Mutating an antibody Fv against a bacterial PC4 domain protein

The starting design was an antibody Fv modelled against a bacterial protein containing a transcriptional coactivator p15 (PC4) C-terminal domain.

Target sequence: MADIKFDIVKSFGVISEGKDGWKKEVNLVSWNGRKPKLDIREWDENHEKMSKGITLTASEVAELKKILAGLDEDSFEE

Starting design: VH: QVQLVQSGAEVKKPGSSVKVSCKVSGGSIYKSGTNWVRQAPGQGLEWMGRIILILGTTNYAQKFQGRVTITADESTSTAYMELSSLRSEDTAVYYCARMNSDDSLDIWGQGTMVTVSS VL: DIQMTQSPSSLSASVGDRVTITCQASQDIEDILNWYQHKPGKAPNLLISDASKLATGVPSRFSGSGSGTHFTFTISSLQPEDIATYYCQHIDNFTPATFGQGTKLEIK

All structures and binding effects described here were predicted by computation, and none was measured. Numbering is sequential along each chain. Antibody residues are labelled heavy or light, and unlabelled residues belong to the target.

Heavy CDR1 and CDR3 lay along the target's N-terminal loop, from Met1 to Ile4. Heavy Leu55 and light Phe94 packed against the strand residue Trp31, while heavy Ile54 reached Met50 in another loop. Heavy Asp103, light Asp31 and light Asp50 formed salt bridges with Arg34. Each trial was built on and compared with the best design so far, called the reference.

1. Heavy I54F enlarged a CDR2 isoleucine that rested on Met50. Predicted binding was about the same, and the reference stood. The phenylalanine reached Ile4 and Phe6 as well as Met50, and heavy Ile52 met Ile4, but the wider hydrophobic contact brought no clear advantage.

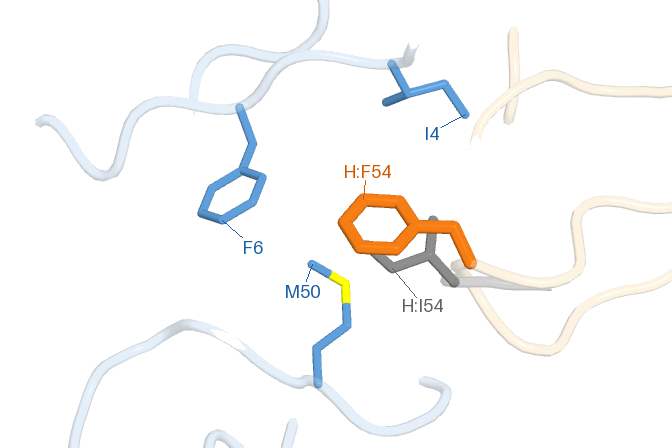
Heavy I54F, with the old side chain gray, the new one orange and target Ile4, Phe6 and Met50 blue. Here and below, any dashes link polar atoms that lie close in one sampled model; the description keeps to bonds found in a majority of the models.

2. Heavy R98W replaced a CDR3 arginine that contacted Ala2 and formed a salt bridge with Asp3. The mutant underperformed in silico and was dropped. Tryptophan kept only the Ala2 contact, and heavy Ser101 lost its backbone-to-backbone hydrogen bond with Met1. A bulky neutral ring probably suited this acidic spot less well than arginine.

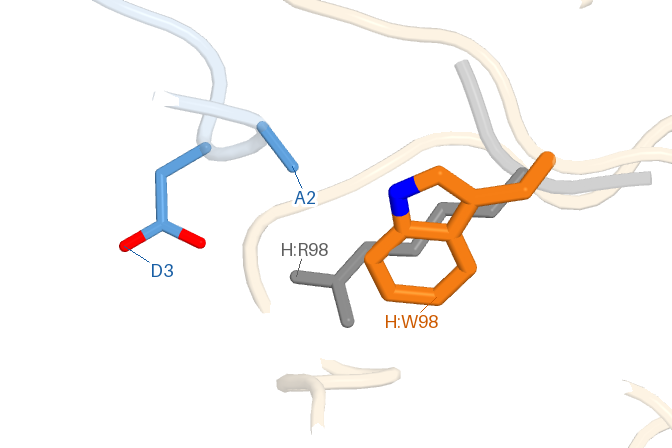
Heavy R98W beside target Ala2 and Asp3.

3. Heavy Y30R and light F94H replaced a CDR1 tyrosine that grazed Met50 and a CDR3 phenylalanine lying against Trp31 and Thr55. The pair gave a predicted loss and was discarded. The arginine found no stable partner, while the histidine contacted Trp31, Lys37 and Thr55. A more polar ring may have suited Trp31 poorly, although either mutation could have been responsible.

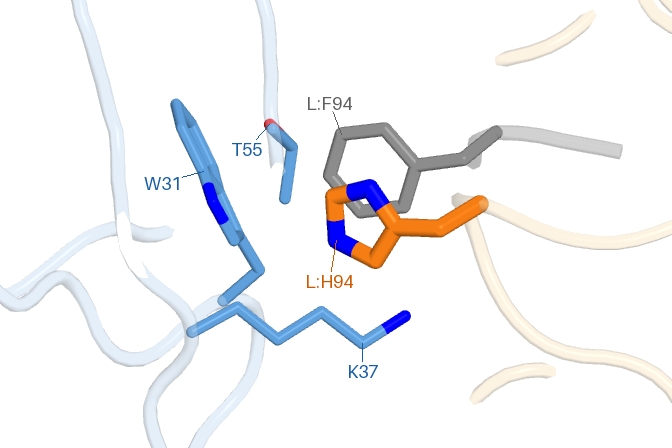
Light F94H with target Trp31, Lys37 and Thr55.

4. Light D50H and light N93T changed a CDR2 aspartate paired with Arg34 and a CDR3 asparagine touching Ile4. By the model, this variant was less likely to bind, and neither mutation was kept. The histidine only brushed Arg34, and the threonine skimmed Trp31 and Asn32. Weaker contact at these sites may have outweighed new contacts made by the heavy chain.

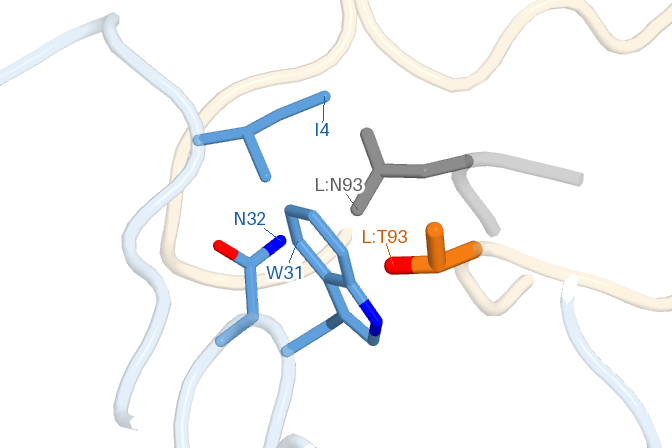
Light N93T with target Ile4, Trp31 and Asn32.

5. Heavy I54L and light D50W altered the isoleucine on Met50 and the aspartate bridged to Arg34. The result was a predicted gain and became the reference. Leucine contacted Ile4, Phe6 and Met50, heavy Ile52 met Ile4, and tryptophan lay against Arg34, though heavy CDR3 lost some contacts with Met1 and Arg34. Aromatic rings can pack favorably against arginine, so better packing was plausible at either site, but neither mutation could be credited alone.

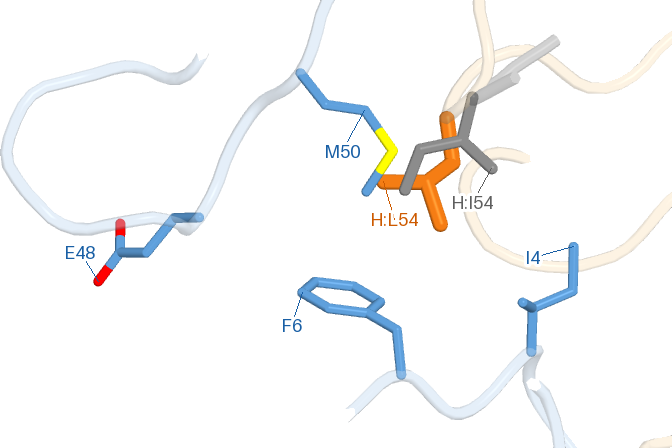
Heavy I54L among target Ile4, Phe6, Glu48 and Met50.

6. Heavy G56R added a side chain where a CDR2 glycine had scarcely reached Lys52. It outperformed the reference in silico and was carried forward. The arginine hydrogen-bonded to the Met50 backbone and leaned on Ser51, while heavy Ser101 regained its backbone bond with Met1. A long hydrogen-bond donor apparently spanned a gap that glycine could not.

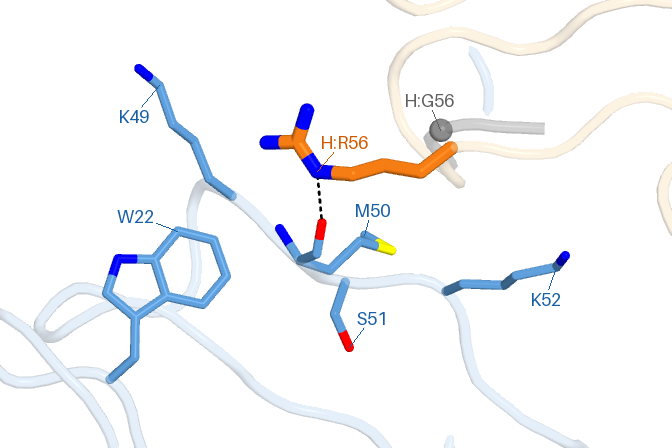
Heavy G56R with target Trp22 and the loop from Lys49 to Lys52.

7. Heavy L54I restored isoleucine where leucine touched Ile4, Phe6 and Met50. The prediction hardly moved, so leucine stayed. Isoleucine held Phe6 and Met50 but not Ile4, and light Glu30 gained a salt bridge with Arg34. Either isomer seemed adequate for this hydrophobic patch.

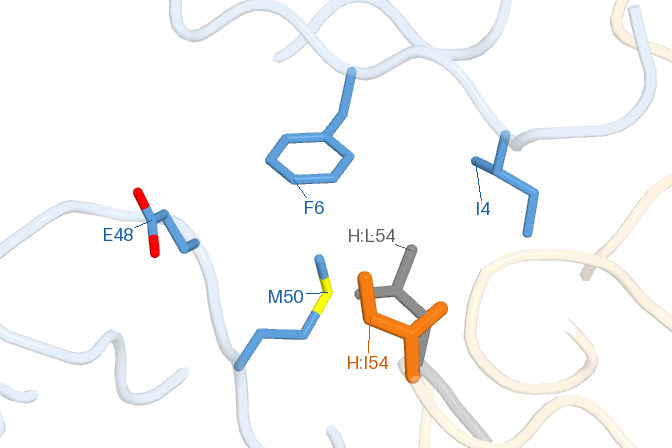
Heavy L54I among target Ile4, Phe6, Glu48 and Met50.

8. Heavy S101Y replaced a CDR3 serine hydrogen-bonded to the Met1 backbone. The variant matched the reference in silico and was not adopted. Tyrosine packed against Met1 and Asn32 and bonded to Asn32 through its backbone, while heavy Asp103 lost its own bond to Asn32. The exchanges may have cancelled out.

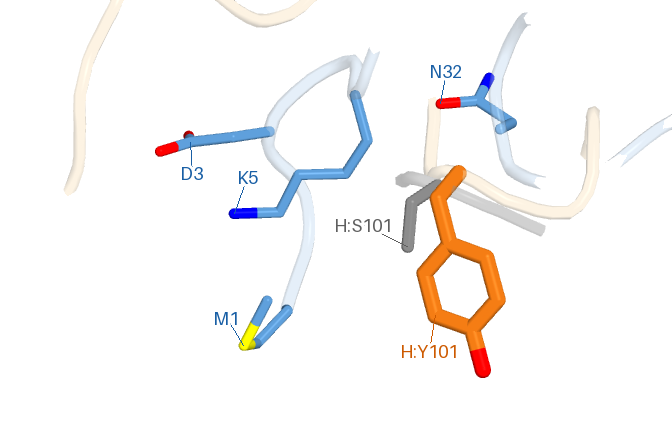
Heavy S101Y with target Met1, Asp3, Lys5 and Asn32.

9. Heavy K31R changed a CDR1 lysine that touched Asp3 and shared a backbone hydrogen bond with Ile4, and light W50D removed the tryptophan on Arg34. Predicted binding was essentially unchanged, leaving the reference in place. Arginine reproduced the lysine's contacts, while light Asp50 and heavy Asp103 formed salt bridges with Arg34. That residue appeared to accept either charge pairing or aromatic packing.

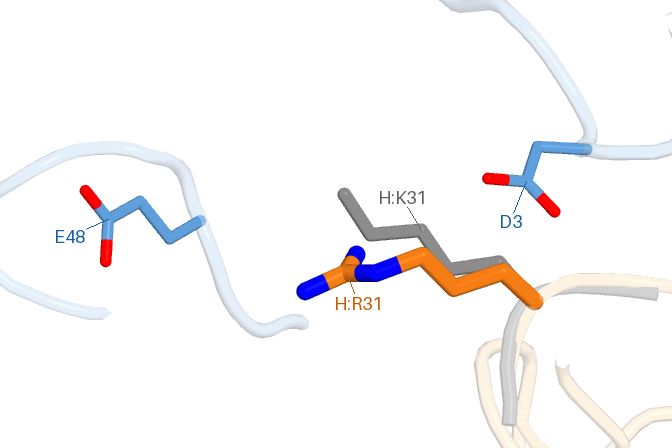
Heavy K31R near target Asp3 and Glu48.

10. Heavy S32G removed a CDR1 side chain that contacted Ala2 and hydrogen-bonded to its backbone. The model found the mutant about as likely to bind, and serine was retained. Glycine made only faint contact with Ala2, but heavy Arg98 picked up a bond to the same backbone, perhaps compensating.

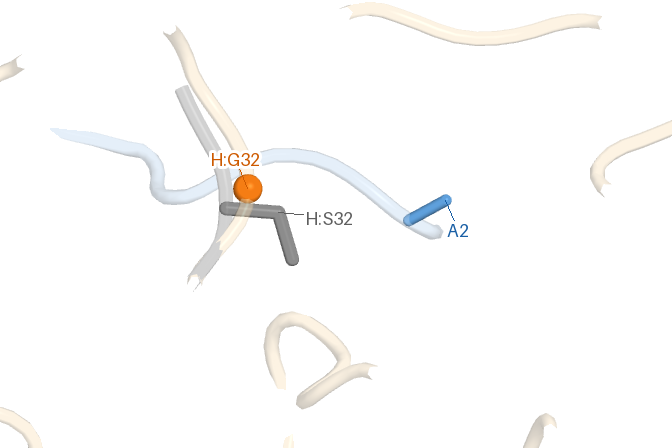
Heavy S32G beside target Ala2.

11. Light N93L exchanged the asparagine on Ile4 for a nonpolar residue of similar size. By the model, this design was more likely to bind, and it became the reference. Leucine touched both Ile4 and Trp31, probably matching their hydrophobic surface better than an amide had. Elsewhere, heavy Asn100 met Ala2, the backbone bond of heavy Ser101 shifted from Met1 to Ala2, and light Glu30 paired with Arg34.

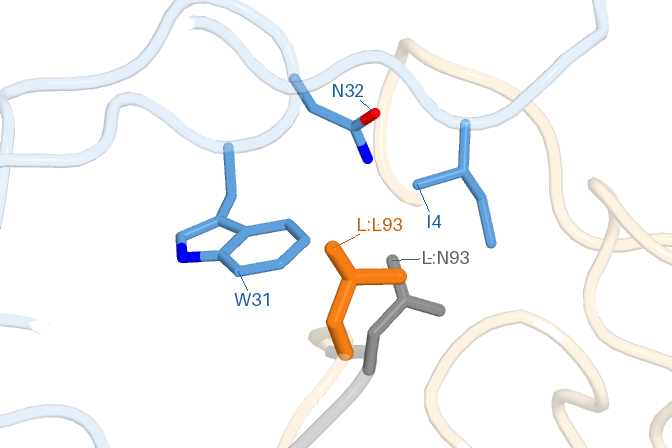
Light N93L with target Ile4, Trp31 and Asn32.

12. Heavy T57Y and light L93M replaced a CDR2 threonine resting on Lys52 and the leucine on Ile4 and Trp31. A large predicted loss followed, and both were discarded. Tyrosine made no lasting contact, methionine kept Ile4 but traded Trp31 for Asn32, and light Glu30 lost its salt bridge. These losses may have outweighed new heavy-chain contacts with Lys52 and Asn32, but each mutation's share was unknown.

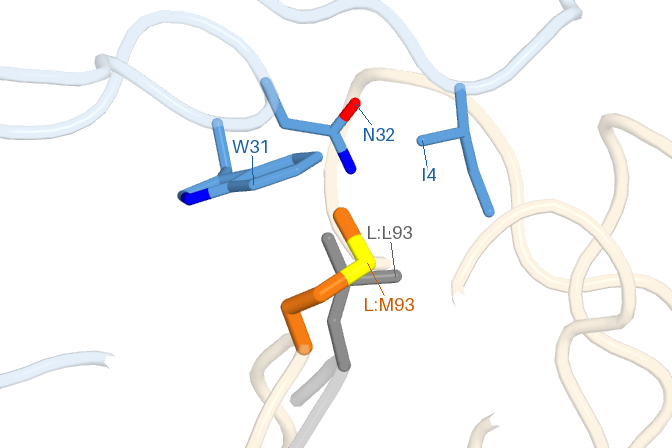
Light L93M with target Ile4, Trp31 and Asn32.

13. Heavy S32W enlarged a serine that by now only grazed Ile4. There was no clear predicted gain or loss, and the reference remained. Tryptophan merely brushed Ala2, Asp3 and Ile4, while heavy Asn100 left Ala2. With both glycine and tryptophan tolerated, size seemed to matter little here.

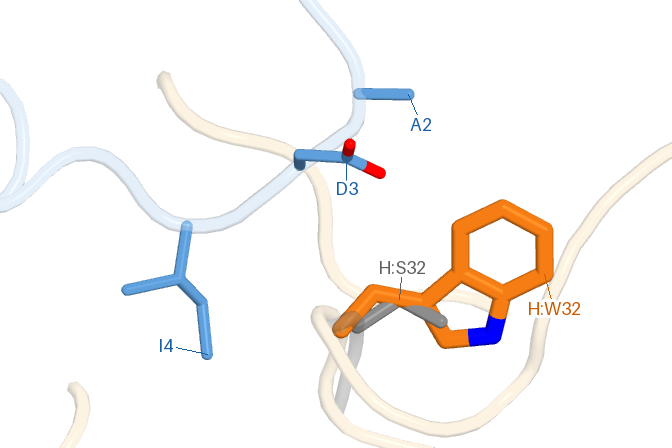
Heavy S32W along target Ala2, Asp3 and Ile4.

14. Light F94W expanded the ring lying on Trp31 and Thr55. In silico it performed on a par with the reference, so phenylalanine stayed. Tryptophan had the same partners, suggesting that the smaller ring already covered the useful surface.

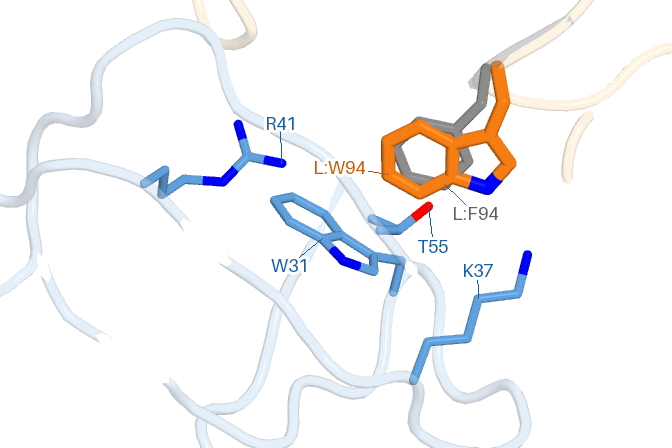
Light F94W with target Trp31, Lys37, Arg41 and Thr55.

15. Heavy L55F put an aromatic ring in place of the CDR2 leucine on Trp31. It underperformed in silico and was set aside. Phenylalanine reached Ile4, Trp31 and Met50, but heavy Leu54 lost Phe6, and heavy Asn100 and heavy Ser101 lost their contacts with Ala2. The larger side chain probably gained its contacts by disturbing the fit elsewhere.

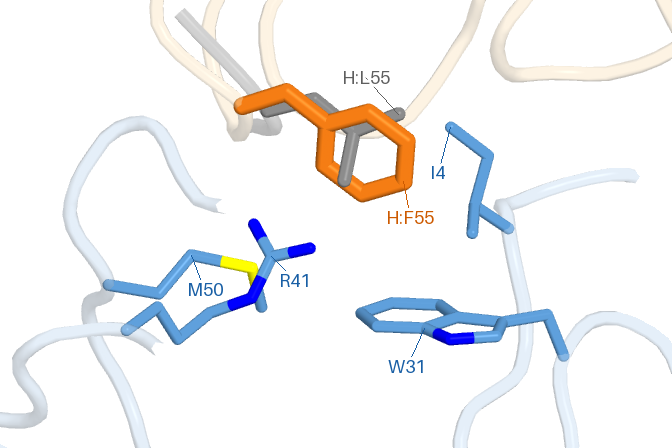
Heavy L55F among target Ile4, Trp31, Arg41 and Met50.

16. Light E30Q and light W50D changed a CDR1 glutamate bridged to Arg34 and the tryptophan packed against it. Predicted binding stayed about level, and neither mutation was kept. Glutamine had no persistent contact, but light Asp50 and heavy Asp103 paired with Arg34, and heavy CDR3 gained contacts with Asn32. The acidic groups around Arg34 seemed able to substitute for one another.

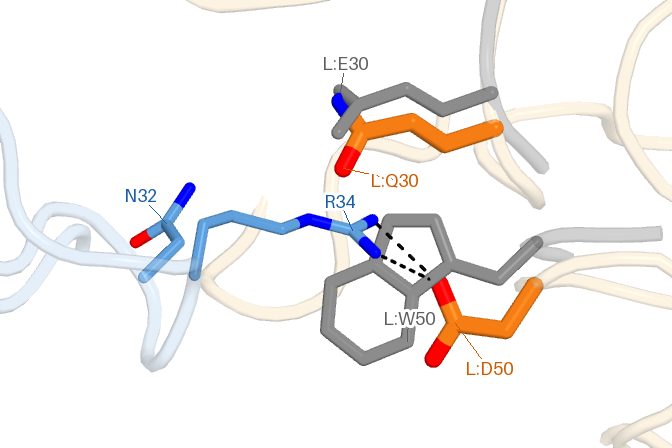
Light W50D and light E30Q with target Asn32 and Arg34.

The best design was that of trial 11, carrying heavy I54L, heavy G56R, light D50W and light N93L. By the model, it was far more likely to bind than the starting design, and its interface was predicted with confidence.

Final design: VH: QVQLVQSGAEVKKPGSSVKVSCKVSGGSIYKSGTNWVRQAPGQGLEWMGRIILLLRTTNYAQKFQGRVTITADESTSTAYMELSSLRSEDTAVYYCARMNSDDSLDIWGQGTMVTVSS VL: DIQMTQSPSSLSASVGDRVTITCQASQDIEDILNWYQHKPGKAPNLLISWASKLATGVPSRFSGSGSGTHFTFTISSLQPEDIATYYCQHIDLFTPATFGQGTKLEIK

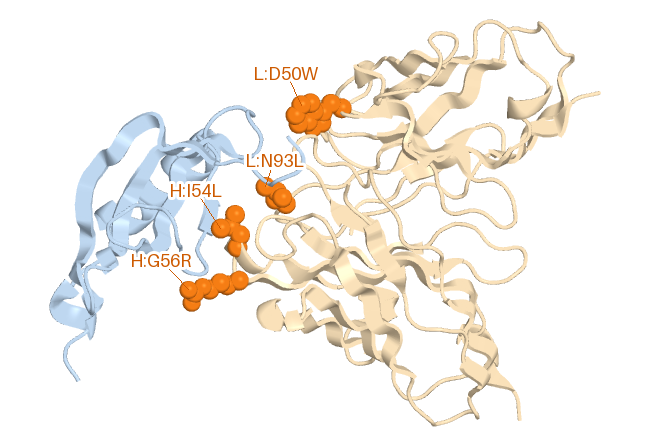
The final complex, with the target pale blue, the antibody pale orange and side chains that differ from the start as orange spheres.

The predictions favored a binder that covered target Ile4, Phe6, Trp31 and Met50 with well-fitted nonpolar side chains. Leucine did best at light 93 and heavy 55, whereas heavy 54 accepted leucine, isoleucine or phenylalanine, and light 94 accepted phenylalanine or tryptophan. Around this patch, they favored arginine at heavy 56 to reach the Met50 backbone, and acidic or aromatic partners for Arg34. Backbone hydrogen bonds from heavy 31 and heavy 101 held the target's N-terminal loop.

The predictions disfavored tryptophan in place of heavy Arg98 and phenylalanine at heavy 55. Evidence from paired mutations also cautioned, less certainly, against histidine at light 50 or 94, threonine or methionine at light 93, arginine at heavy 30 and tyrosine at heavy 57. Touching more of the target was not enough for a predicted gain, particularly when the added bulk cost contacts elsewhere.